Engineer: A leucine on one of the target's loops sits amid hydrophobic side chains from the binder, a 79-residue minibinder. The target is a YbeY-like endoribonuclease from Euthyneura, or possibly one domain of it.

Target sequence: MSVVIRNLQRTVTLNIKQLYQNTLLLKKLCGYEEFELGVILVRNNSIRKLNKIYRECDEVTDVLAFPYHEIKPNEHISYLHLKDEERMLGDIVLALPYIKAESQKHKEDLDSVLLTMIAHGLCHLIGFDHETKEQWEEMYKKELDILNKFNNTAGYKCSPLLSVGH

Starting binder: RYSVEELLKMLERRKDSPAYIFVLADFVLDELNGVDDDDDDDDGDDEFENMTIEEAFEIVAEFIKEHASIANDMFEYEQ

What surrounds that leucine?

Analyst: Every structure here is computed, and every effect on binding is a model's assessment of the interface rather than a measurement. Target Leu8 meets binder Val23, Leu24, Phe27 and Met74. Nearby, binder Tyr20 and Phe75 lie against target Arg6, while acidic binder residues face target Arg10, Arg43 and Lys49.

Engineer: Val23, in the binder's second helix, rests against target Leu8, Ile40, Val42 and Leu50. What's the effect of Val23Ala on binding?

Analyst: Positive, by prediction, and this variant becomes the running best. Alanine only grazes Leu8, Ile40 and Val42, and leaves Leu50. The branched valine may crowd this hydrophobic patch, whereas a methyl group could let the helix settle.

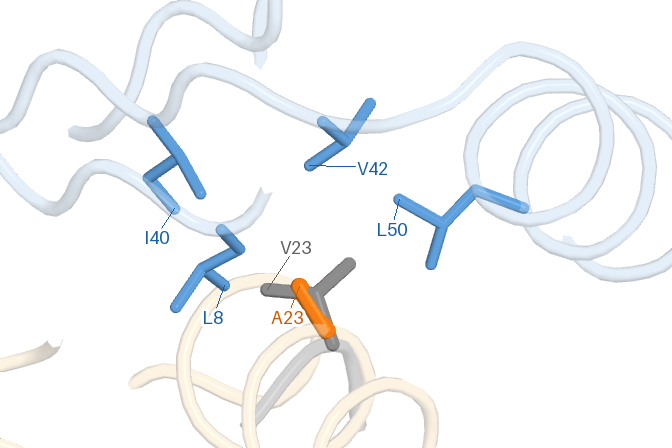
Val23Ala beside target Leu8, Ile40, Val42 and Leu50, with the old side chain gray, the new one orange and target residues blue. Throughout, dashed lines are the polar contacts of just the one model drawn; only those that persist from model to model count as bonds in the text.

Engineer: In the same helix, Phe22 brushes target Leu50 and Tyr54, while Asp26 hydrogen-bonds to Ser46 and pairs with Lys49. How does Phe22Met+Asp26Ser affect binding strength?

Analyst: Predicted strength increases, so both substitutions join Ala23 in the running best. Met22 lightly touches target Leu50, Ile53 and Tyr54. Ser26 keeps the Ser46 hydrogen bond without the salt bridge, and binder Glu31 gains a bridge to target Arg43. A flexible methionine and compact serine may fit this target helix more easily, but their contributions can't be separated.

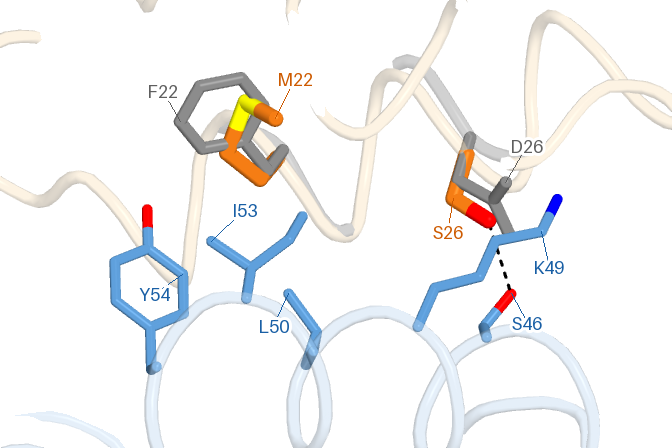
Phe22Met+Asp26Ser with target Ser46, Lys49, Leu50, Ile53 and Tyr54.

Engineer: Asp73, in the binder's fifth helix, skims target Asn7, and Glu78 in the tail forms a salt bridge with target Arg6. What does Asp73Glu+Glu78Asp do to affinity?

Analyst: Nothing meaningful; modelled affinity holds steady, and neither is kept. Glu73 reaches target Arg10 to form a salt bridge, while the shorter Asp78 still pairs with Arg6. Either acid seems able to serve that arginine.

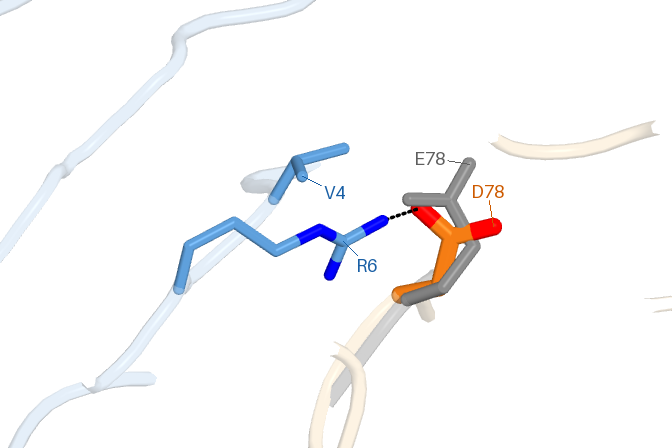
Glu78Asp near target Val4 and Arg6.

Engineer: Does Asp73Glu alone, replacing that faint contact with target Asn7, make the binder weaker?

Analyst: No, predicted binding is unchanged, and Asp73 stays. The bridge to target Arg10 appears again. Ion pairs at a surface compete with water, which may be why this one adds so little.

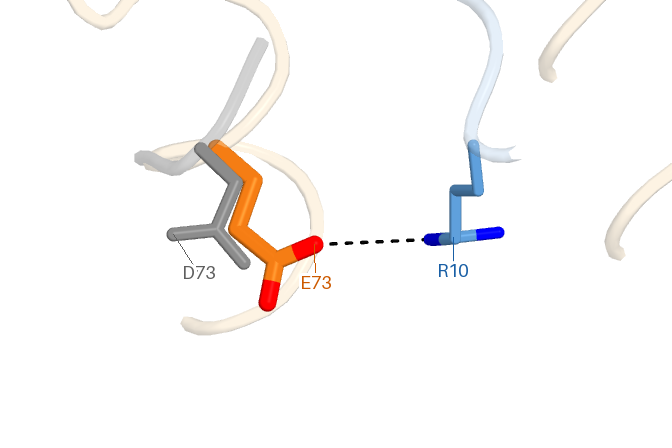
Asp73Glu with target Arg10.

Engineer: Phe75, in the fifth helix, lies against target Arg6, and the binder's terminal Gln79 grazes target Ser2, Val3 and Tyr20. Does it bind better with Phe75Glu+Gln79Trp?

Analyst: No, worse in the prediction, so the pair is dropped. Glu75 hardly reaches target Ile5 and Arg6, although Trp79 settles against Lys17 and Tyr20, and binder Ala23 closes on target Ile40. Losing an aromatic face against arginine is a plausible cost, but the tryptophan could also be responsible.

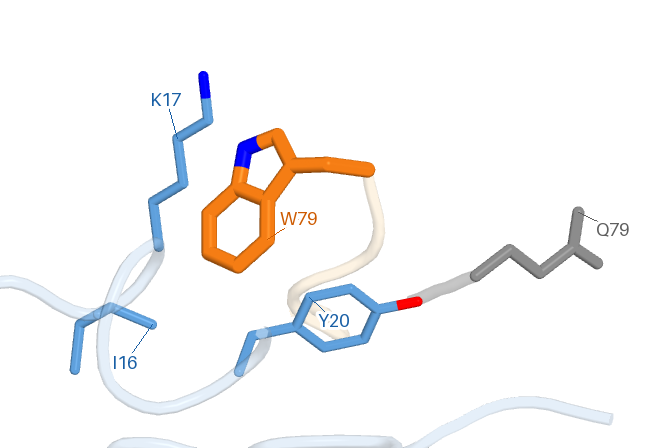
Gln79Trp near target Ile16, Lys17 and Tyr20, with the old binder laid onto the new pose.

Engineer: Gly44, in the binder's acidic loop, has no lasting contact with the target. What's the effect of Gly44Val?

Analyst: Neutral, as computed, and it isn't adopted. Valine finds no steady partner either. Elsewhere, binder Gln79 leans on target Tyr20 and binder Glu31 loses its bridge to target Arg43, so that bridge appears dispensable.

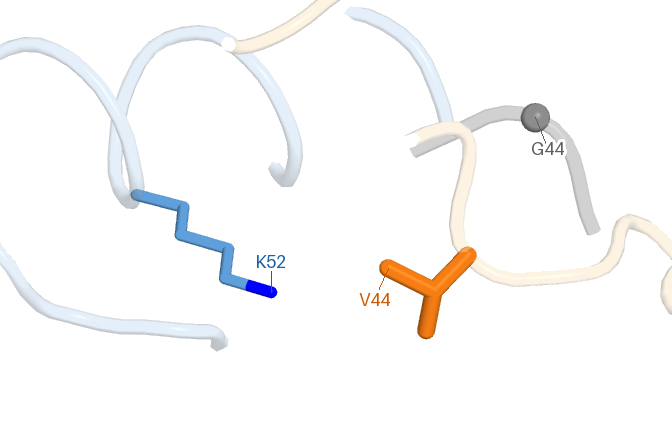
Gly44Val near target Lys52, with the old binder superimposed on the new pose.

Engineer: Glu49, in the binder's third helix, sits against target Lys52 and Ile53 and forms a salt bridge with the lysine. What is the impact of Glu49Ala?

Analyst: Predicted binding strength is unaffected, and the running best stands. Alanine retains just a touch of Ile53, while binder Asp37 moves against target Gln9 and Arg10. Either the lost pairing is worth little or the loop's new contacts compensate.

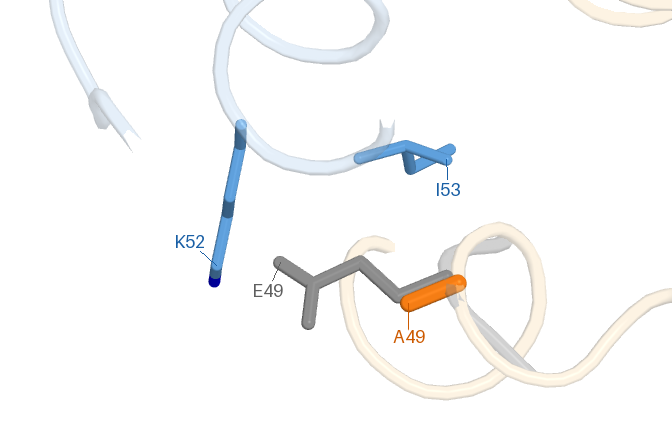
Glu49Ala facing target Lys52 and Ile53.

Engineer: Asp16, in the loop before the binder's second helix, just reaches target Tyr68. What does Asp16Asn do to affinity?

Analyst: Expected affinity holds steady, so Asp16 remains. Asparagine makes the same glancing contact, suggesting that the charge matters little here.

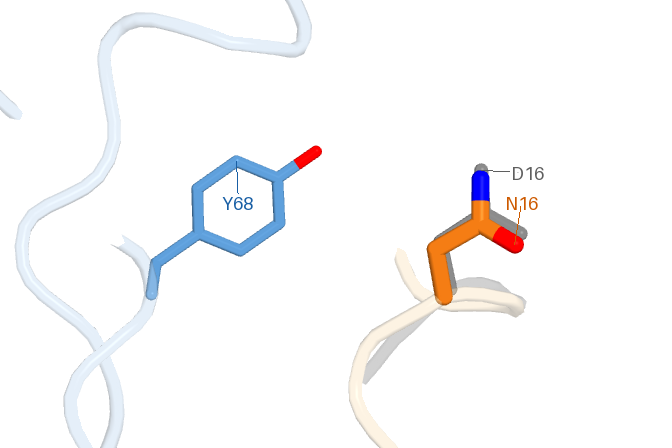
Asp16Asn beside target Tyr68.

Engineer: Asp30, in the binder's second helix, pairs with target Arg43, and Phe75 covers target Arg6. Does Asp30Glu+Phe75Lys make it a weaker binder?

Analyst: Yes, weaker by prediction, and both are discarded. Glu30 keeps the bridge and adds a hydrogen bond to target Asn45, but Lys75 only skims Ile5, Arg6 and Asn7. Binder Glu76 packs against target Val4 and Arg6 and pairs with the latter, while binder Arg14 slips off target Met88. Variants placing either charge at position 75 fare worse, which points to the missing ring, though each carries another substitution.

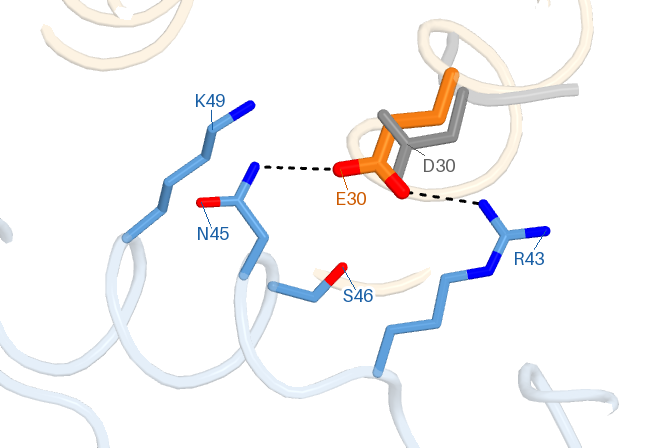
Asp30Glu among target Arg43, Asn45, Ser46 and Lys49.

Engineer: In the running best, Asp37 of the acidic loop has no persistent target partner. Is binding better with Asp37Glu?

Analyst: No, it is modelled as about the same, and the substitution is left out. The longer acid merely brushes target Arg43, probably too loosely to matter.

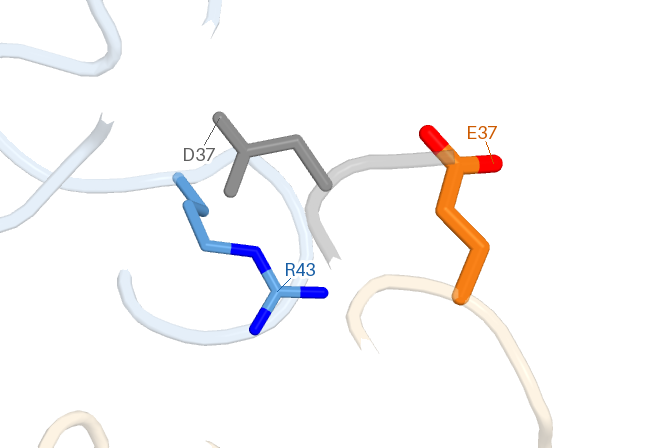
Asp37Glu near target Arg43, with the old binder overlaid on the new pose.

Engineer: Arg14, in the binder's first helix, lies on target Met88 and forms a salt bridge with Asp91, while binder Asp37 is unengaged. What's the effect of Arg14Phe+Asp37Gln?

Analyst: Strongly negative in the prediction, so the running best is retained. Phe14 packs against target Val4 and Met88 but cannot pair with Asp91. Gln37 hydrogen-bonds to the backbone of target Arg10 and lies along Arg10 and Arg43. Binder Asp30 and Gln79 also gain packing, on target Arg43 and Tyr20 respectively. I suspect the cost comes from leaving Asp91 without its partner, but neither substitution is tested alone.

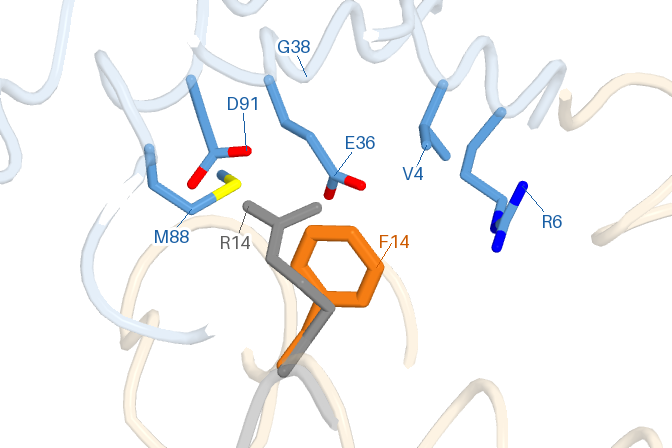
Arg14Phe with target Val4, Arg6, Glu36, Gly38, Met88 and Asp91.

Engineer: Asp36, also in the acidic loop, makes slight contact with target Arg43. How does Asp36Gly affect binding strength?

Analyst: Computed strength is unaffected, and it isn't carried forward. Glycine has no stable contact, while binder Gln79 comes to rest on target Tyr20. This aspartate seems to contribute little.

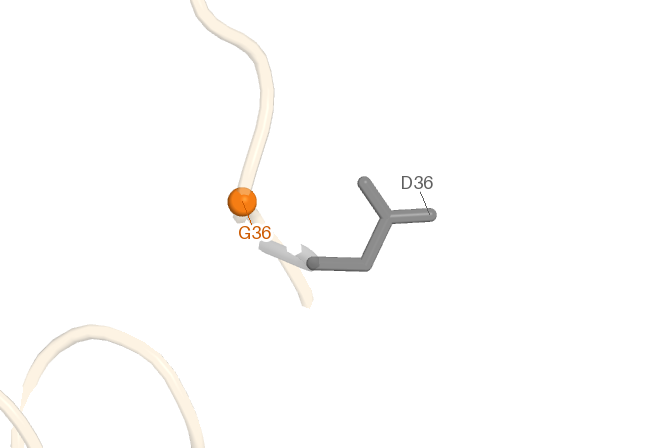
Asp36Gly, with no target residue close enough to be drawn.

Engineer: At the binder's tip, Gln79 lightly touches target Ser2, Val3 and Tyr20. What does Gln79Glu do to affinity?

Analyst: Nothing meaningful is predicted, so glutamine stays. Glu79 makes a backbone hydrogen bond with target Tyr20, but a chain end is probably too mobile to profit much from it.

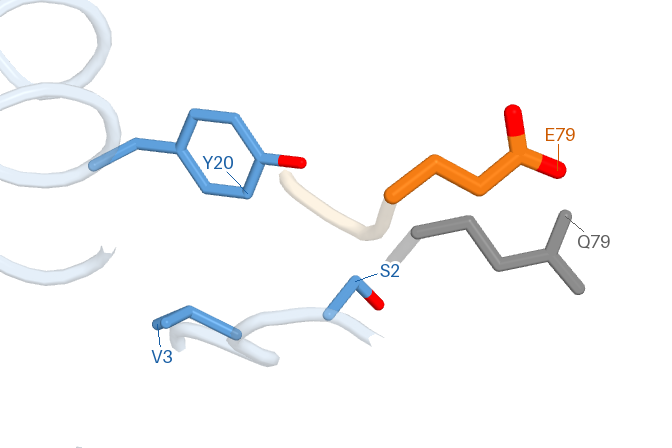
Gln79Glu near target Ser2, Val3 and Tyr20.

Engineer: Tyr77, in the binder's tail, rests on target Ile16 and Lys17. Does Tyr77Gln weaken binding?

Analyst: No, modelled binding is unchanged, and the running best keeps tyrosine. Glutamine instead hydrogen-bonds to the backbone of target Val3 and Ile5 and packs against Val4 and Ile5. An amide suits an exposed strand edge, so it may trade one useful grip for another.

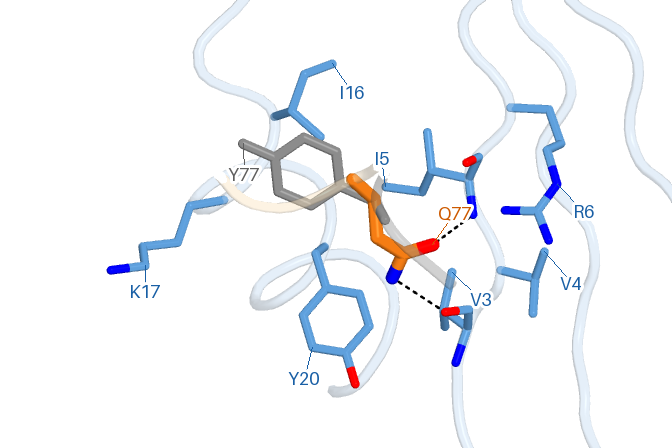
Tyr77Gln with target Val3, Val4, Ile5, Arg6, Ile16, Lys17 and Tyr20.

Engineer: Phe27, in the binder's second helix, presses on target Leu8 and Arg43. Does it bind better with Phe27Met?

Analyst: No, about the same by prediction, and Phe27 remains. Methionine covers both residues too, which suggests that hydrophobic bulk is sufficient here without a ring.

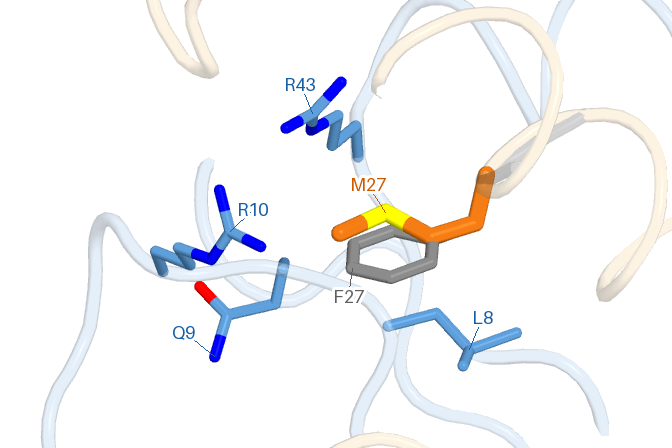
Phe27Met beside target Leu8, Gln9, Arg10 and Arg43.

Engineer: Back at the binder's Asp16, which grazes target Tyr68, what's the effect of Asp16Gly?

Analyst: Neutral in the model, and it isn't kept. The faint Tyr68 contact persists, and binder Ala23 nestles against target Ile40. With asparagine and glycine both tolerated, this side chain looks unimportant for binding.

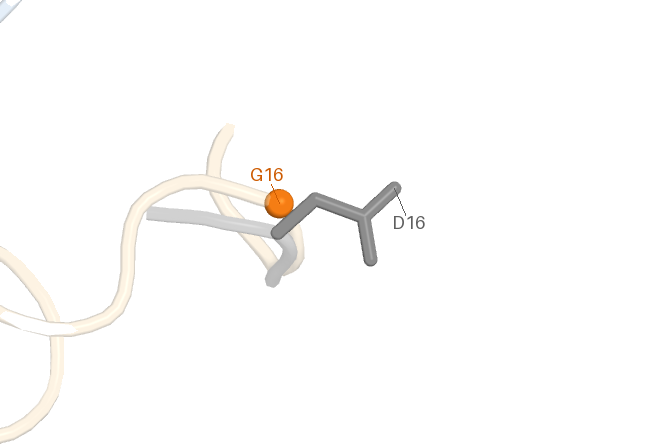
Asp16Gly, with no target residue near enough to be shown.

Engineer: Ile53, in the binder's fourth helix, only brushes target Tyr54. What is the impact of Ile53Ser?

Analyst: Predicted binding strength is unaffected, so isoleucine stays. Serine makes no steady contact, and the original touch is presumably too slight to be missed.

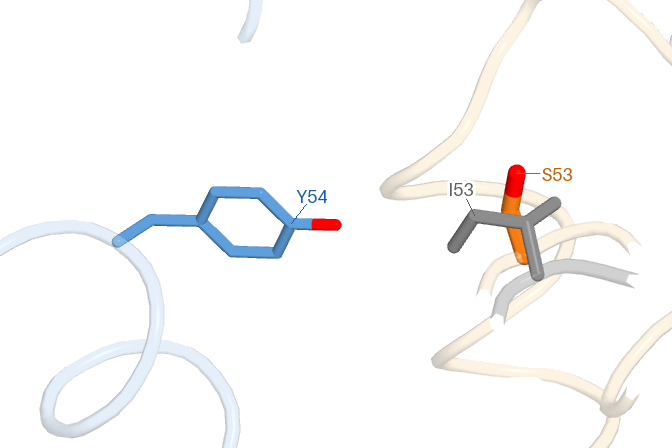
Ile53Ser near target Tyr54.

Engineer: Which design comes out best overall?

Analyst: The one carrying Phe22Met+Val23Ala+Asp26Ser. It is predicted to bind better than the starting design, and its interface is modelled with confidence.

Final binder: RYSVEELLKMLERRKDSPAYIMALASFVLDELNGVDDDDDDDDGDDEFENMTIEEAFEIVAEFIKEHASIANDMFEYEQ

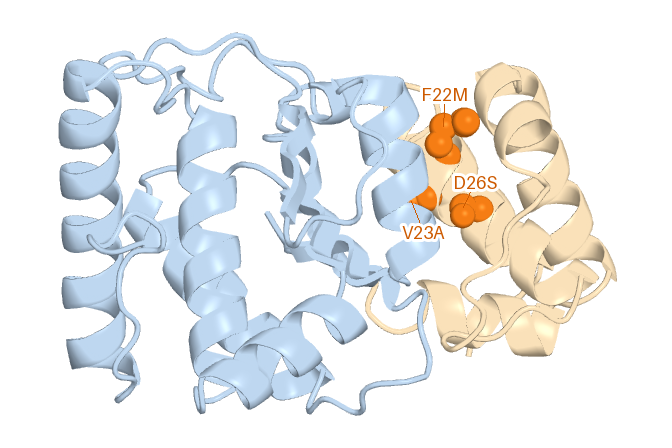
The whole final complex, with the target pale blue, the binder pale orange and the side chains that differ from the start as orange spheres.

Engineer: So what does this target want from a binder?

Analyst: The predictions favor a close but uncrowded second helix. That means a small side chain at binder position 23, facing target Leu8, Ile40 and Val42, and hydrophobic bulk at 27, either phenylalanine or methionine. Met22 and Ser26 are favored as a pair against the target helix bearing Ser46 and Leu50.

The modelled interface also rests on binder Leu24 and Met74 against target Leu8, Tyr20 against Arg6 and Ile40, Ala19 against Phe66, and Phe48 against Lys49 and Ile53, though none of these is varied. Binder Asp30 and Glu31 supply acids for target Arg43, and binder Arg13 pairs with target Glu36.

The predictions also favor keeping binder Arg14 opposite target Asp91 and an aromatic Phe75 over target Arg6, although that evidence comes from paired substitutions. They argue against trading that arginine for a hydrophobic ring or putting a charge at 75. Extra contacts from the acidic loop or the tail, and added salt bridges at the rim, bring no predicted gain in these variants.